Side-chain substitutions in an antibody Fv designed against a DUF1364 domain-containing protein

The site on this DUF1364 domain-containing protein is crowded with charge. An acidic loop lies beside a helical surface where glutamates and arginines intermingle, and a binder must make up for the water it displaces from these groups with little hydrophobic surface to draw on.

Target sequence: MSHYRNEKLRRAVASLPCQAEDCGIEGQTQASHSNQLRDGKGMGIKAHDYRLAALCVACHQQIDQGRDLSRSERQERWDEAHRRTIGLLFERGLVVVK

Starting Fv sequences: VH: QVQLQESGPGLVKPSETLSLTCTVSGFSVSTYASHWVRQAPGKGLEWLGVILHAGQTSYNTPFTSRLTISVDTSKNQFSLKLSSVTAADTAVYYCARTKSWSFDHWGQGTLVTVSS VL: EIVLTQSPDFQSVTPKEKVTITCRASQSVSDDLHWYQQKPDQSPKLLIKHASTLLSGIPSRFSGSGSGTDFTLTINSLEAEDAATYYCQQGNRLPTTFGQGTKLEIK

Structure prediction before any mutation:
């Protein structure tokens, strides 16, 4: 099974406001991949592009590298941001089902 | 145990600056977002603003020119300053924390009266 | 800014009856709609998060439903202690906003 990659999807995610808890900053959003093995993350291999969260630089760094957060807390925050990102992609018509 | 407690003067003169502090325990202001919400007597809840872990702030539109939220990580505290107050700023002020964009913990609230 | 409109503003209700409070959003907020209870002289208390998830320690007579723009808080058998003001709040985008409140009184 190959990893799903879609540059248009990554750009759509990067166009959204930051979906981290209480943030909402626009204009500096990155398409943040899951760091979870079940999403296809491996050594030197990013997760599938359908597991993305819209995160600004500061919130992305906190979720990836935050020293005040446990691994479980970082995953939970990423998962919430991903859930909100997916919803927003569909609601804004950036992703549609054919 | 997550706890938030507001402190500051209960009376402020018109045109002066309202200043409040929230003291936090059970979580770190450097890892969670910190909010201020107010409620005028007999009225509903009004979100004022938030400060995030990296010092980013977002203020509700009516307050963008008058509101400053700041954080002191060494004391695990965050603060509110609202300048040029009028009687319309009389309210109970709450500090609060969110989880998943919902306010799961609130301070007890402190009444601030703006009067001569 | 997303406006949340609650209905009714006020309701006087007999104990043990079913109460329904609605919240309508001016734009879709997905399931990012939360319900709070506030008793006199107390801070708000989160009852329901994400439209339908009941918080630990909240009685099972409370329930929430809805998605998008139309949401409902239901109290299936009202008790005297449920006399309070209820607020909805959207966490979908900033500025986060509250409904105007629904005051429940017991007859």

All structures are computed, and each outcome comes from comparing modelled interfaces, not from measurement. Binder residues are marked VH or VL and numbered sequentially along each chain, without an antibody numbering scheme; unmarked residues belong to the target. Each variant is compared with its parent, the best design up to that point.

The first variant combines VH Tyr32 to Lys, VL Ser30 to Thr and VL Leu94 to Ala, and is computed to be unfavorable. In the parent, VL Leu94 rests against target Cys23, while VH Tyr32 grazes Glu73 and Arg77 and VL Ser30 grazes Glu91. Shortening the leucine may remove useful packing, but the variant cannot be placed reliably on the target and no substitution is isolated. The starting design remains the parent.

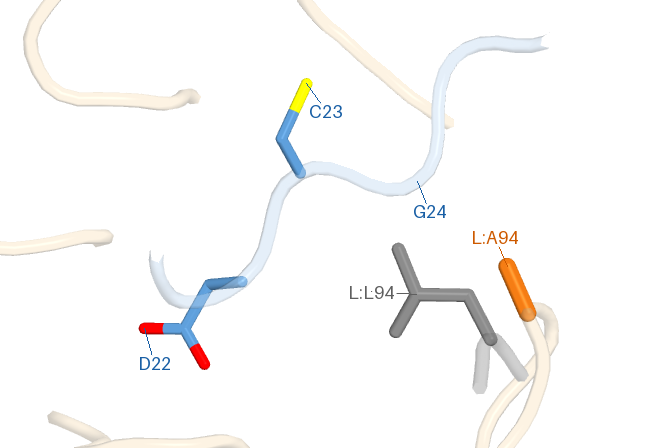
VL Leu94 to Ala near target Asp22, Cys23 and Gly24, with the old side chain in gray, the new one in orange and target residues in blue. Throughout, dashed lines are the polar contacts of just the one model drawn; the discussion ignores those that don't recur across predictions.

Together, VH Thr31 to Ile, VL Ser28 to Lys and VL Asp32 to Glu are computed to be favorable. VH Ile31 keeps the contact with target Leu69 and the backbone hydrogen bond to Arg77, but not the contacts with Gln62 and Asp68. The longer VL Glu32 forms salt bridges with Arg83 and Arg84, where aspartate reached only Arg84, although it also approaches the like charge of Glu80. VL Lys28 stays at the margin near Glu91. VH contacts with Ile25, Ala58 and Asp68 lapse elsewhere. The gain cannot be assigned to one substitution, and all three are carried forward.

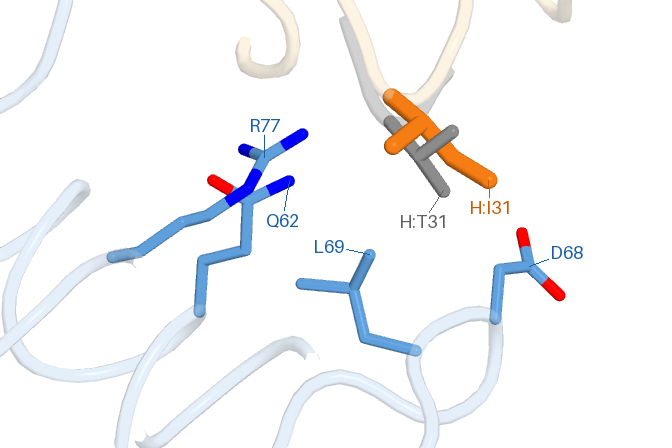
VH Thr31 to Ile with target Gln62, Asp68, Leu69 and Arg77.

VH Trp101 to Met, in CDR-H3, is computed to be strongly unfavorable. The parent tryptophan lies against target Asp22 and hydrogen bonds to it through the backbone, whereas the methionine variant yields no dependable complex. A broad, rigid indole probably gives support against the acidic loop that a thin, flexible chain cannot. Tryptophan is retained.

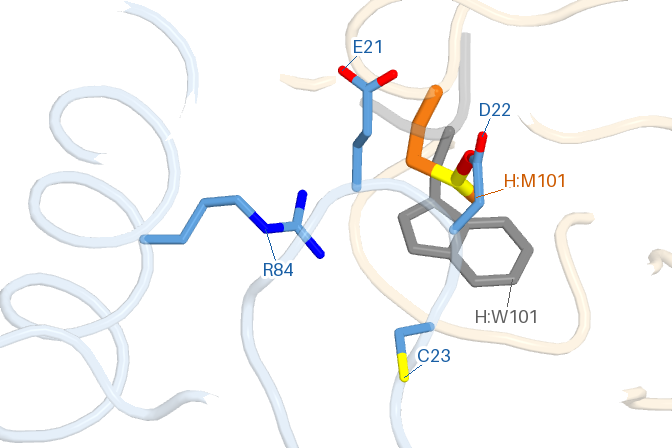
VH Trp101 to Met with target Glu21, Asp22, Cys23 and Arg84.

For VL Thr96 to Arg, in CDR-L3, the computed effect is favorable. Threonine makes no consistent target contact, while arginine reaches the acidic loop and forms salt bridges with Glu21 and Asp22. Its positive charge plausibly offsets the cost of enclosing these neighboring carboxylates. The surroundings also adjust: VH Tyr32 and VH Ser100 gain hydrogen bonds to Glu73 and Glu76, respectively, VH Val50 replaces VH Ala33 and VH Trp101 in packing against Asp22, and VL Gly91 loses its backbone bond to Arg84. This variant becomes the parent.

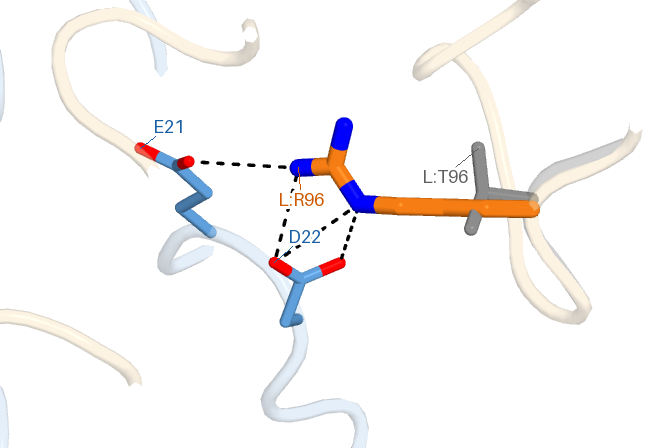
VL Thr96 to Arg with target Glu21 and Asp22, the old binder laid onto the new pose.

VL Glu32 to Tyr, in CDR-L1, is computed to be favorable. Glutamate pairs with target Arg83 and Arg84 but sits close to Glu80. Tyrosine gives up the salt bridges and instead lies against Glu80 and Arg84, hydrogen bonding to both. A neutral ring appears to suit this mixed patch better than a charge that attracts some neighbors and repels another. VL Asn92 adds a hydrogen bond to Arg84, and VH Ser100 loses its bond to Glu76. The tyrosine is carried forward.

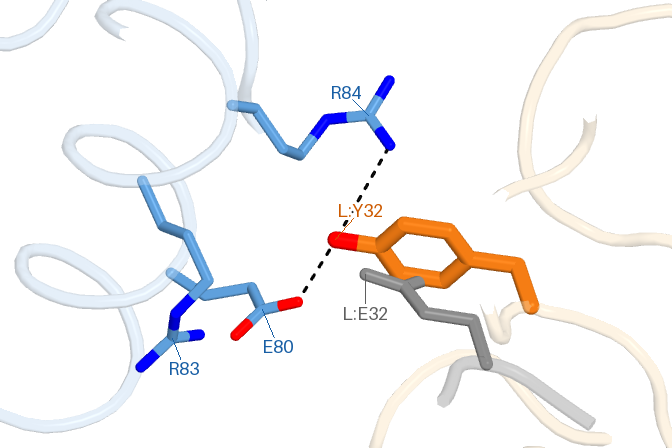
VL Glu32 to Tyr with target Glu80, Arg83 and Arg84.

A variant with VH Tyr32 to Arg, VL Tyr32 to Thr and VL Asn92 to Tyr is computed to be markedly unfavorable. VH Arg32 turns a hydrogen bond with target Glu73 into a salt bridge, but brings positive charge near Arg77. VL Thr32 loses the ring's contacts with Glu80 and Arg84. VL Tyr92 keeps its backbone bond to Arg84 while its side chain bonds to Glu91 instead, and VL Arg96 parts from Glu21. Lost packing and charge repulsion could both contribute, and the parent is kept.

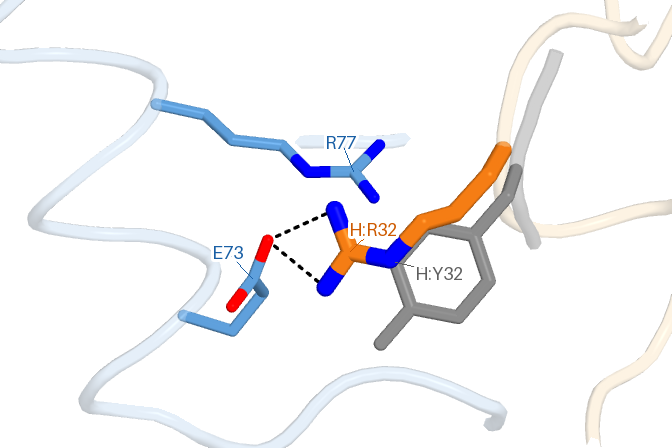
VH Tyr32 to Arg with target Glu73 and Arg77.

On its own, VH Tyr32 to Phe is computed to be about neutral. Removing the hydroxyl ends the hydrogen bond to target Glu73 and leaves the ring in only glancing contact with Arg77. That bond therefore seems to add little, perhaps because water serves the glutamate equally well. The parent keeps its tyrosine.

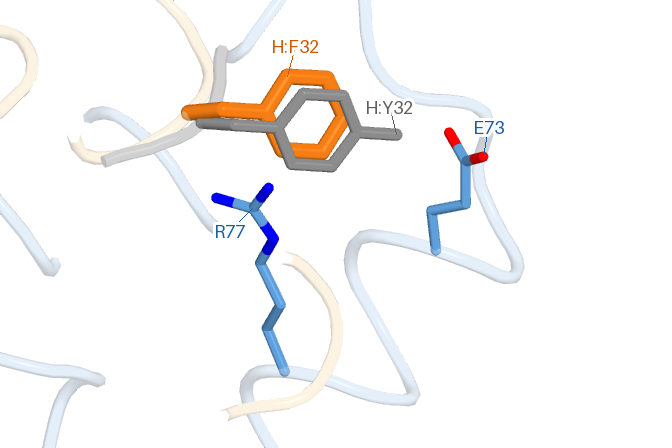
VH Tyr32 to Phe with target Glu73 and Arg77.

In CDR-H2, VH Leu52 to Tyr is computed to be highly unfavorable. Leucine sits against target Asp22 and Cys23. Tyrosine covers these and Glu21 and hydrogen bonds to their backbone, while VH Val50 leaves Asp22 and VH Gln56 meets Ile25. The richer contacts do not explain the result, though the larger polar ring may be costly to accommodate. Leucine stays.

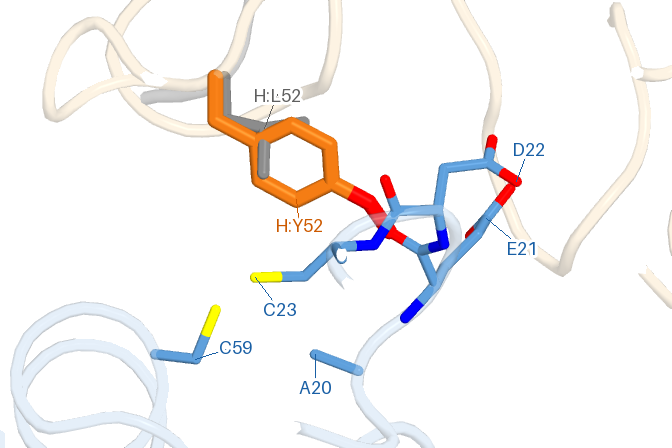
VH Leu52 to Tyr with target Ala20, Glu21, Asp22, Cys23 and Cys59.

Combining VH Leu52 to Trp, VH Trp101 to His and VL Tyr32 to Glu gives a strongly unfavorable computed result. In the parent, VH Trp101 now spans the target loop and helix, touching Ala20, Glu21, Glu80 and Arg84. The variant shrinks this ring, adds bulk beside Asp22 and Cys23, and returns an acid to the vicinity of Glu80. Any of these could be harmful, but no trustworthy bound arrangement emerges to show the new contacts. None is adopted.

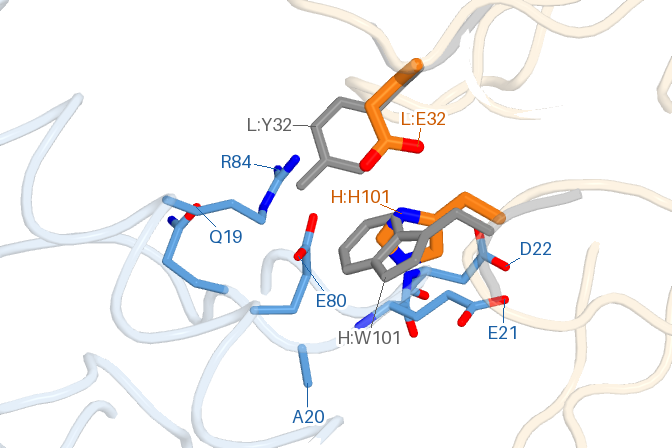
VH Trp101 to His and VL Tyr32 to Glu laid onto the earlier design's pose, with target Ala20, Glu21, Glu80 and Arg84.

The set of VH Ile31 to Thr, VH Leu52 to Asn and VH Trp101 to Tyr is computed to be unfavorable. VH Thr31 makes the same contacts that isoleucine has in this parent, with target Asp68, Leu69 and Arg77. VH Asn52 exchanges leucine's packing for a hydrogen bond to the Asp22 backbone. VH Tyr101 preserves the tryptophan's contacts except with Ala20, and VL Arg96 loses its salt bridge to Glu21. Poorer coverage of the acidic loop is a possible cause, despite new packing by VH Ala33 and VH Gln56. The parent stands.

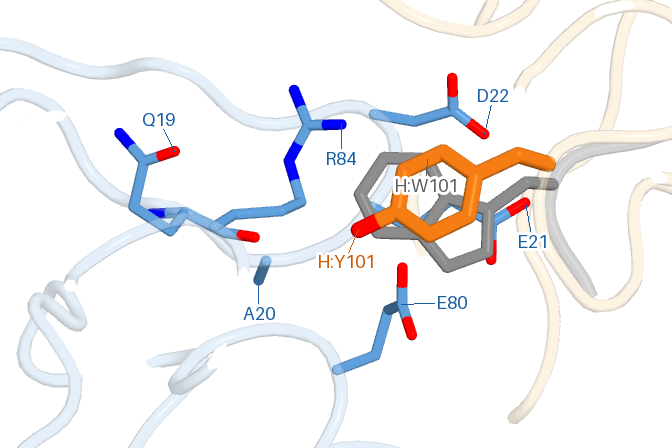
VH Trp101 to Tyr with target Ala20, Glu21, Glu80 and Arg84.

VH Trp101 to Lys is computed to be unfavorable by a wide margin. Lysine touches target Glu21 and hydrogen bonds to the Ala20 backbone, but no longer reaches Glu80 or Arg84. Hydrogen bonds from VH Tyr32 to Glu73, VH His53 to Gln62 and VH Thr98 to Glu21 also disappear. Even beside an acidic loop, positive charge seems a poor replacement for the indole's broad surface, and the variant is set aside.

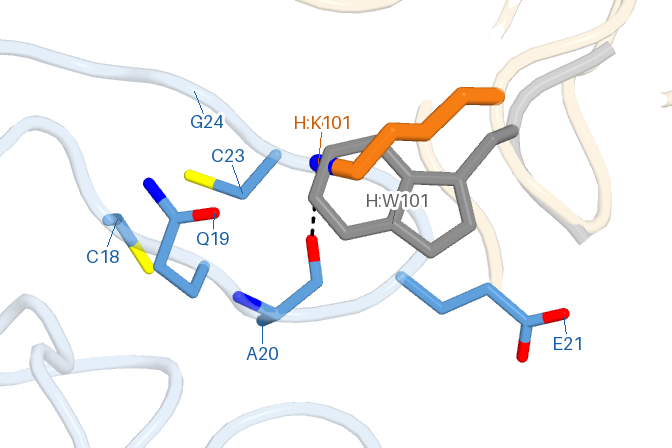
VH Trp101 to Lys with target Gln19, Ala20, Glu21 and Cys23, the old binder laid onto the new pose.

With VL Tyr32 to Phe, the computed outcome is essentially unchanged. Phenylalanine still lies against target Glu80 and Arg84 without hydrogen bonding to them, and the bond from VH Tyr32 to Glu73 also lapses. This suggests that the ring, more than its hydroxyl, accounts for the value of VL Tyr32, which stays in the parent.

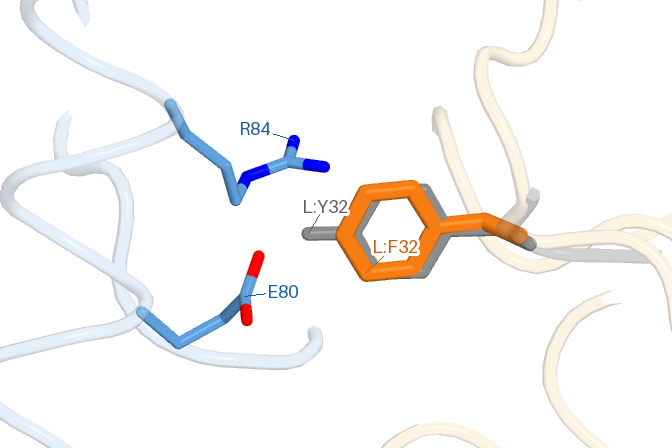
VL Tyr32 to Phe with target Glu80 and Arg84.

VH Ser102 to Ile is computed to be neither favorable nor unfavorable. Serine only skims target Glu21 and isoleucine finds no lasting partner, although VH Val50 loses contact with Asp22. This CDR-H3 position appears to lie outside the working interface. The substitution is not taken up.

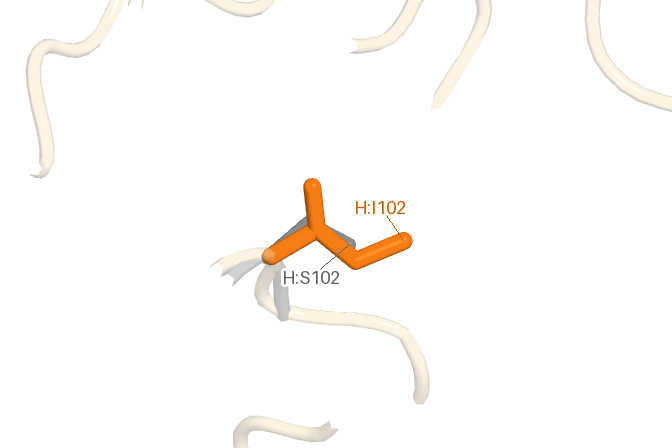
VH Ser102 to Ile, with no target residue near enough to be drawn.

A large unfavorable effect follows from neither size nor charge alone in many interfaces, so position matters.

VL Arg96 to Leu is computed to be strongly unfavorable. Leucine cannot form the arginine's salt bridges with target Glu21 and Asp22, and the variant settles into no reliable position on the target. Taken with the earlier threonine, this points to a need for a long, positively charged side chain facing the acidic pair. Arginine is kept.

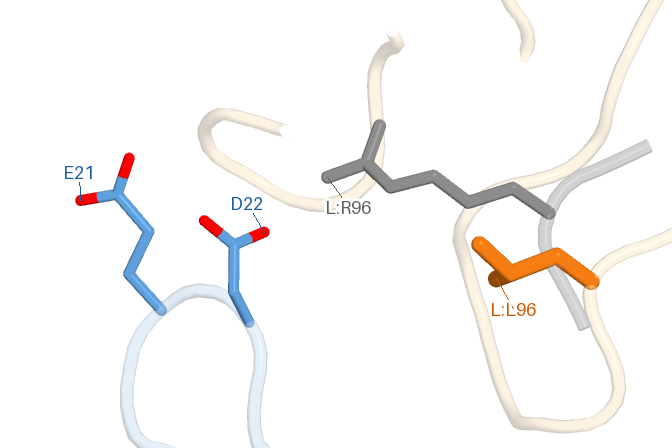
VL Arg96 to Leu with target Glu21 and Asp22.

The computed effect of VH His35 to Trp is unfavorable. Histidine both touches and hydrogen bonds to target Asp22, while tryptophan retains only the packing. VH Val50 also leaves Asp22, VH Thr98 loses its bond to Glu21 and VH Ile31 its backbone bond to Arg77. New contacts with Ala58, Ile25 and Glu21 apparently do not compensate, and the bulkier ring may disturb the polar network around the aspartate. Histidine remains.

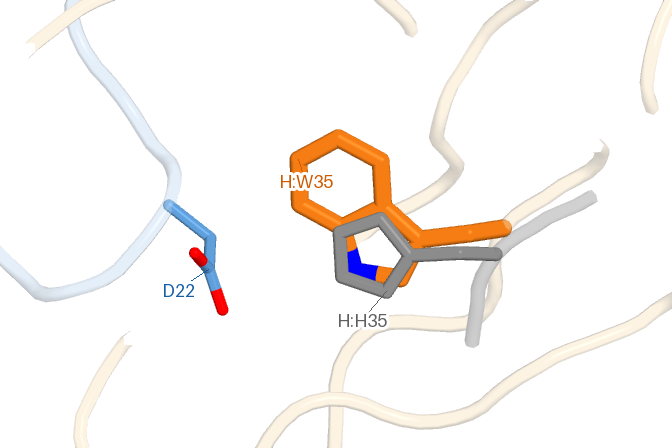
VH His35 to Trp with target Asp22.

VH Ser100 to Ala makes little computed difference. Serine is in marginal contact with target Glu21 and Glu76, and alanine with Glu21 alone, so the hydroxyl seems dispensable. The bond from VH Tyr32 to Glu73 again disappears without evident cost. The parent is unchanged.

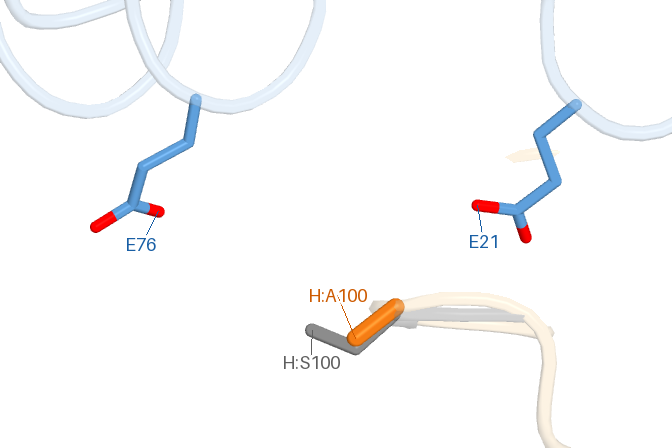
VH Ser100 to Ala with target Glu21 and Glu76.

VH Ser102 to His is computed to be roughly neutral. Like serine, histidine merely brushes target Glu21, while nearby VH Ser100 gains a backbone hydrogen bond to that residue. The position appears to tolerate quite different side chains, and serine is retained.

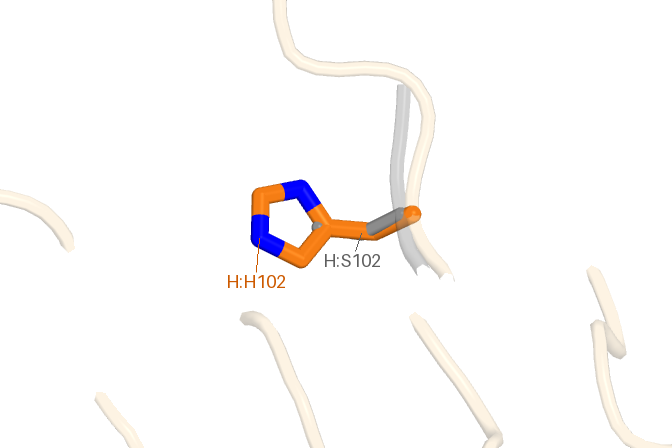
VH Ser102 to His, with no target residue within drawing range.

The best design overall is the parent established by VL Glu32 to Tyr. Relative to the start it carries VH Thr31 to Ile, VL Ser28 to Lys, VL Asp32 to Tyr and VL Thr96 to Arg. It is computed to be far more favorable than the starting design, and its interface is predicted with confidence.

Final Fv sequences: VH: QVQLQESGPGLVKPSETLSLTCTVSGFSVSIYASHWVRQAPGKGLEWLGVILHAGQTSYNTPFTSRLTISVDTSKNQFSLKLSSVTAADTAVYYCARTKSWSFDHWGQGTLVTVSS VL: EIVLTQSPDFQSVTPKEKVTITCRASQKVSDYLHWYQQKPDQSPKLLIKHASTLLSGIPSRFSGSGSGTDFTLTINSLEAEDAATYYCQQGNRLPRTFGQGTKLEIK

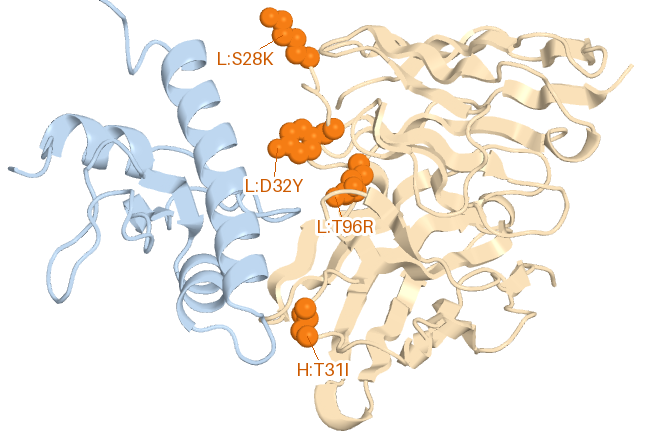
The whole final complex, with the target in pale blue, the binder in pale orange and side chains that differ from the start as orange spheres.

The predictions favor a binder that surrounds target Glu21 and Asp22 with complementary groups: arginine at VL position 96 for salt bridges, VH His35 and VH Thr98 for hydrogen bonds, and a moderately sized nonpolar side chain, leucine, at VH position 52. Against Glu80 and Arg84 they favor neutral aromatic surface, with tyrosine or phenylalanine at VL position 32 and tryptophan at VH position 101 linking helix to loop. VH positions 100 and 102 and the hydroxyl of VH Tyr32 appear to matter little. The changes to avoid, by the same predictions, are removing the charge of VL Arg96, placing an acid beside Glu80, replacing VH Trp101 with a flexible chain, and putting larger rings at VH positions 35 or 52, even where they add contacts.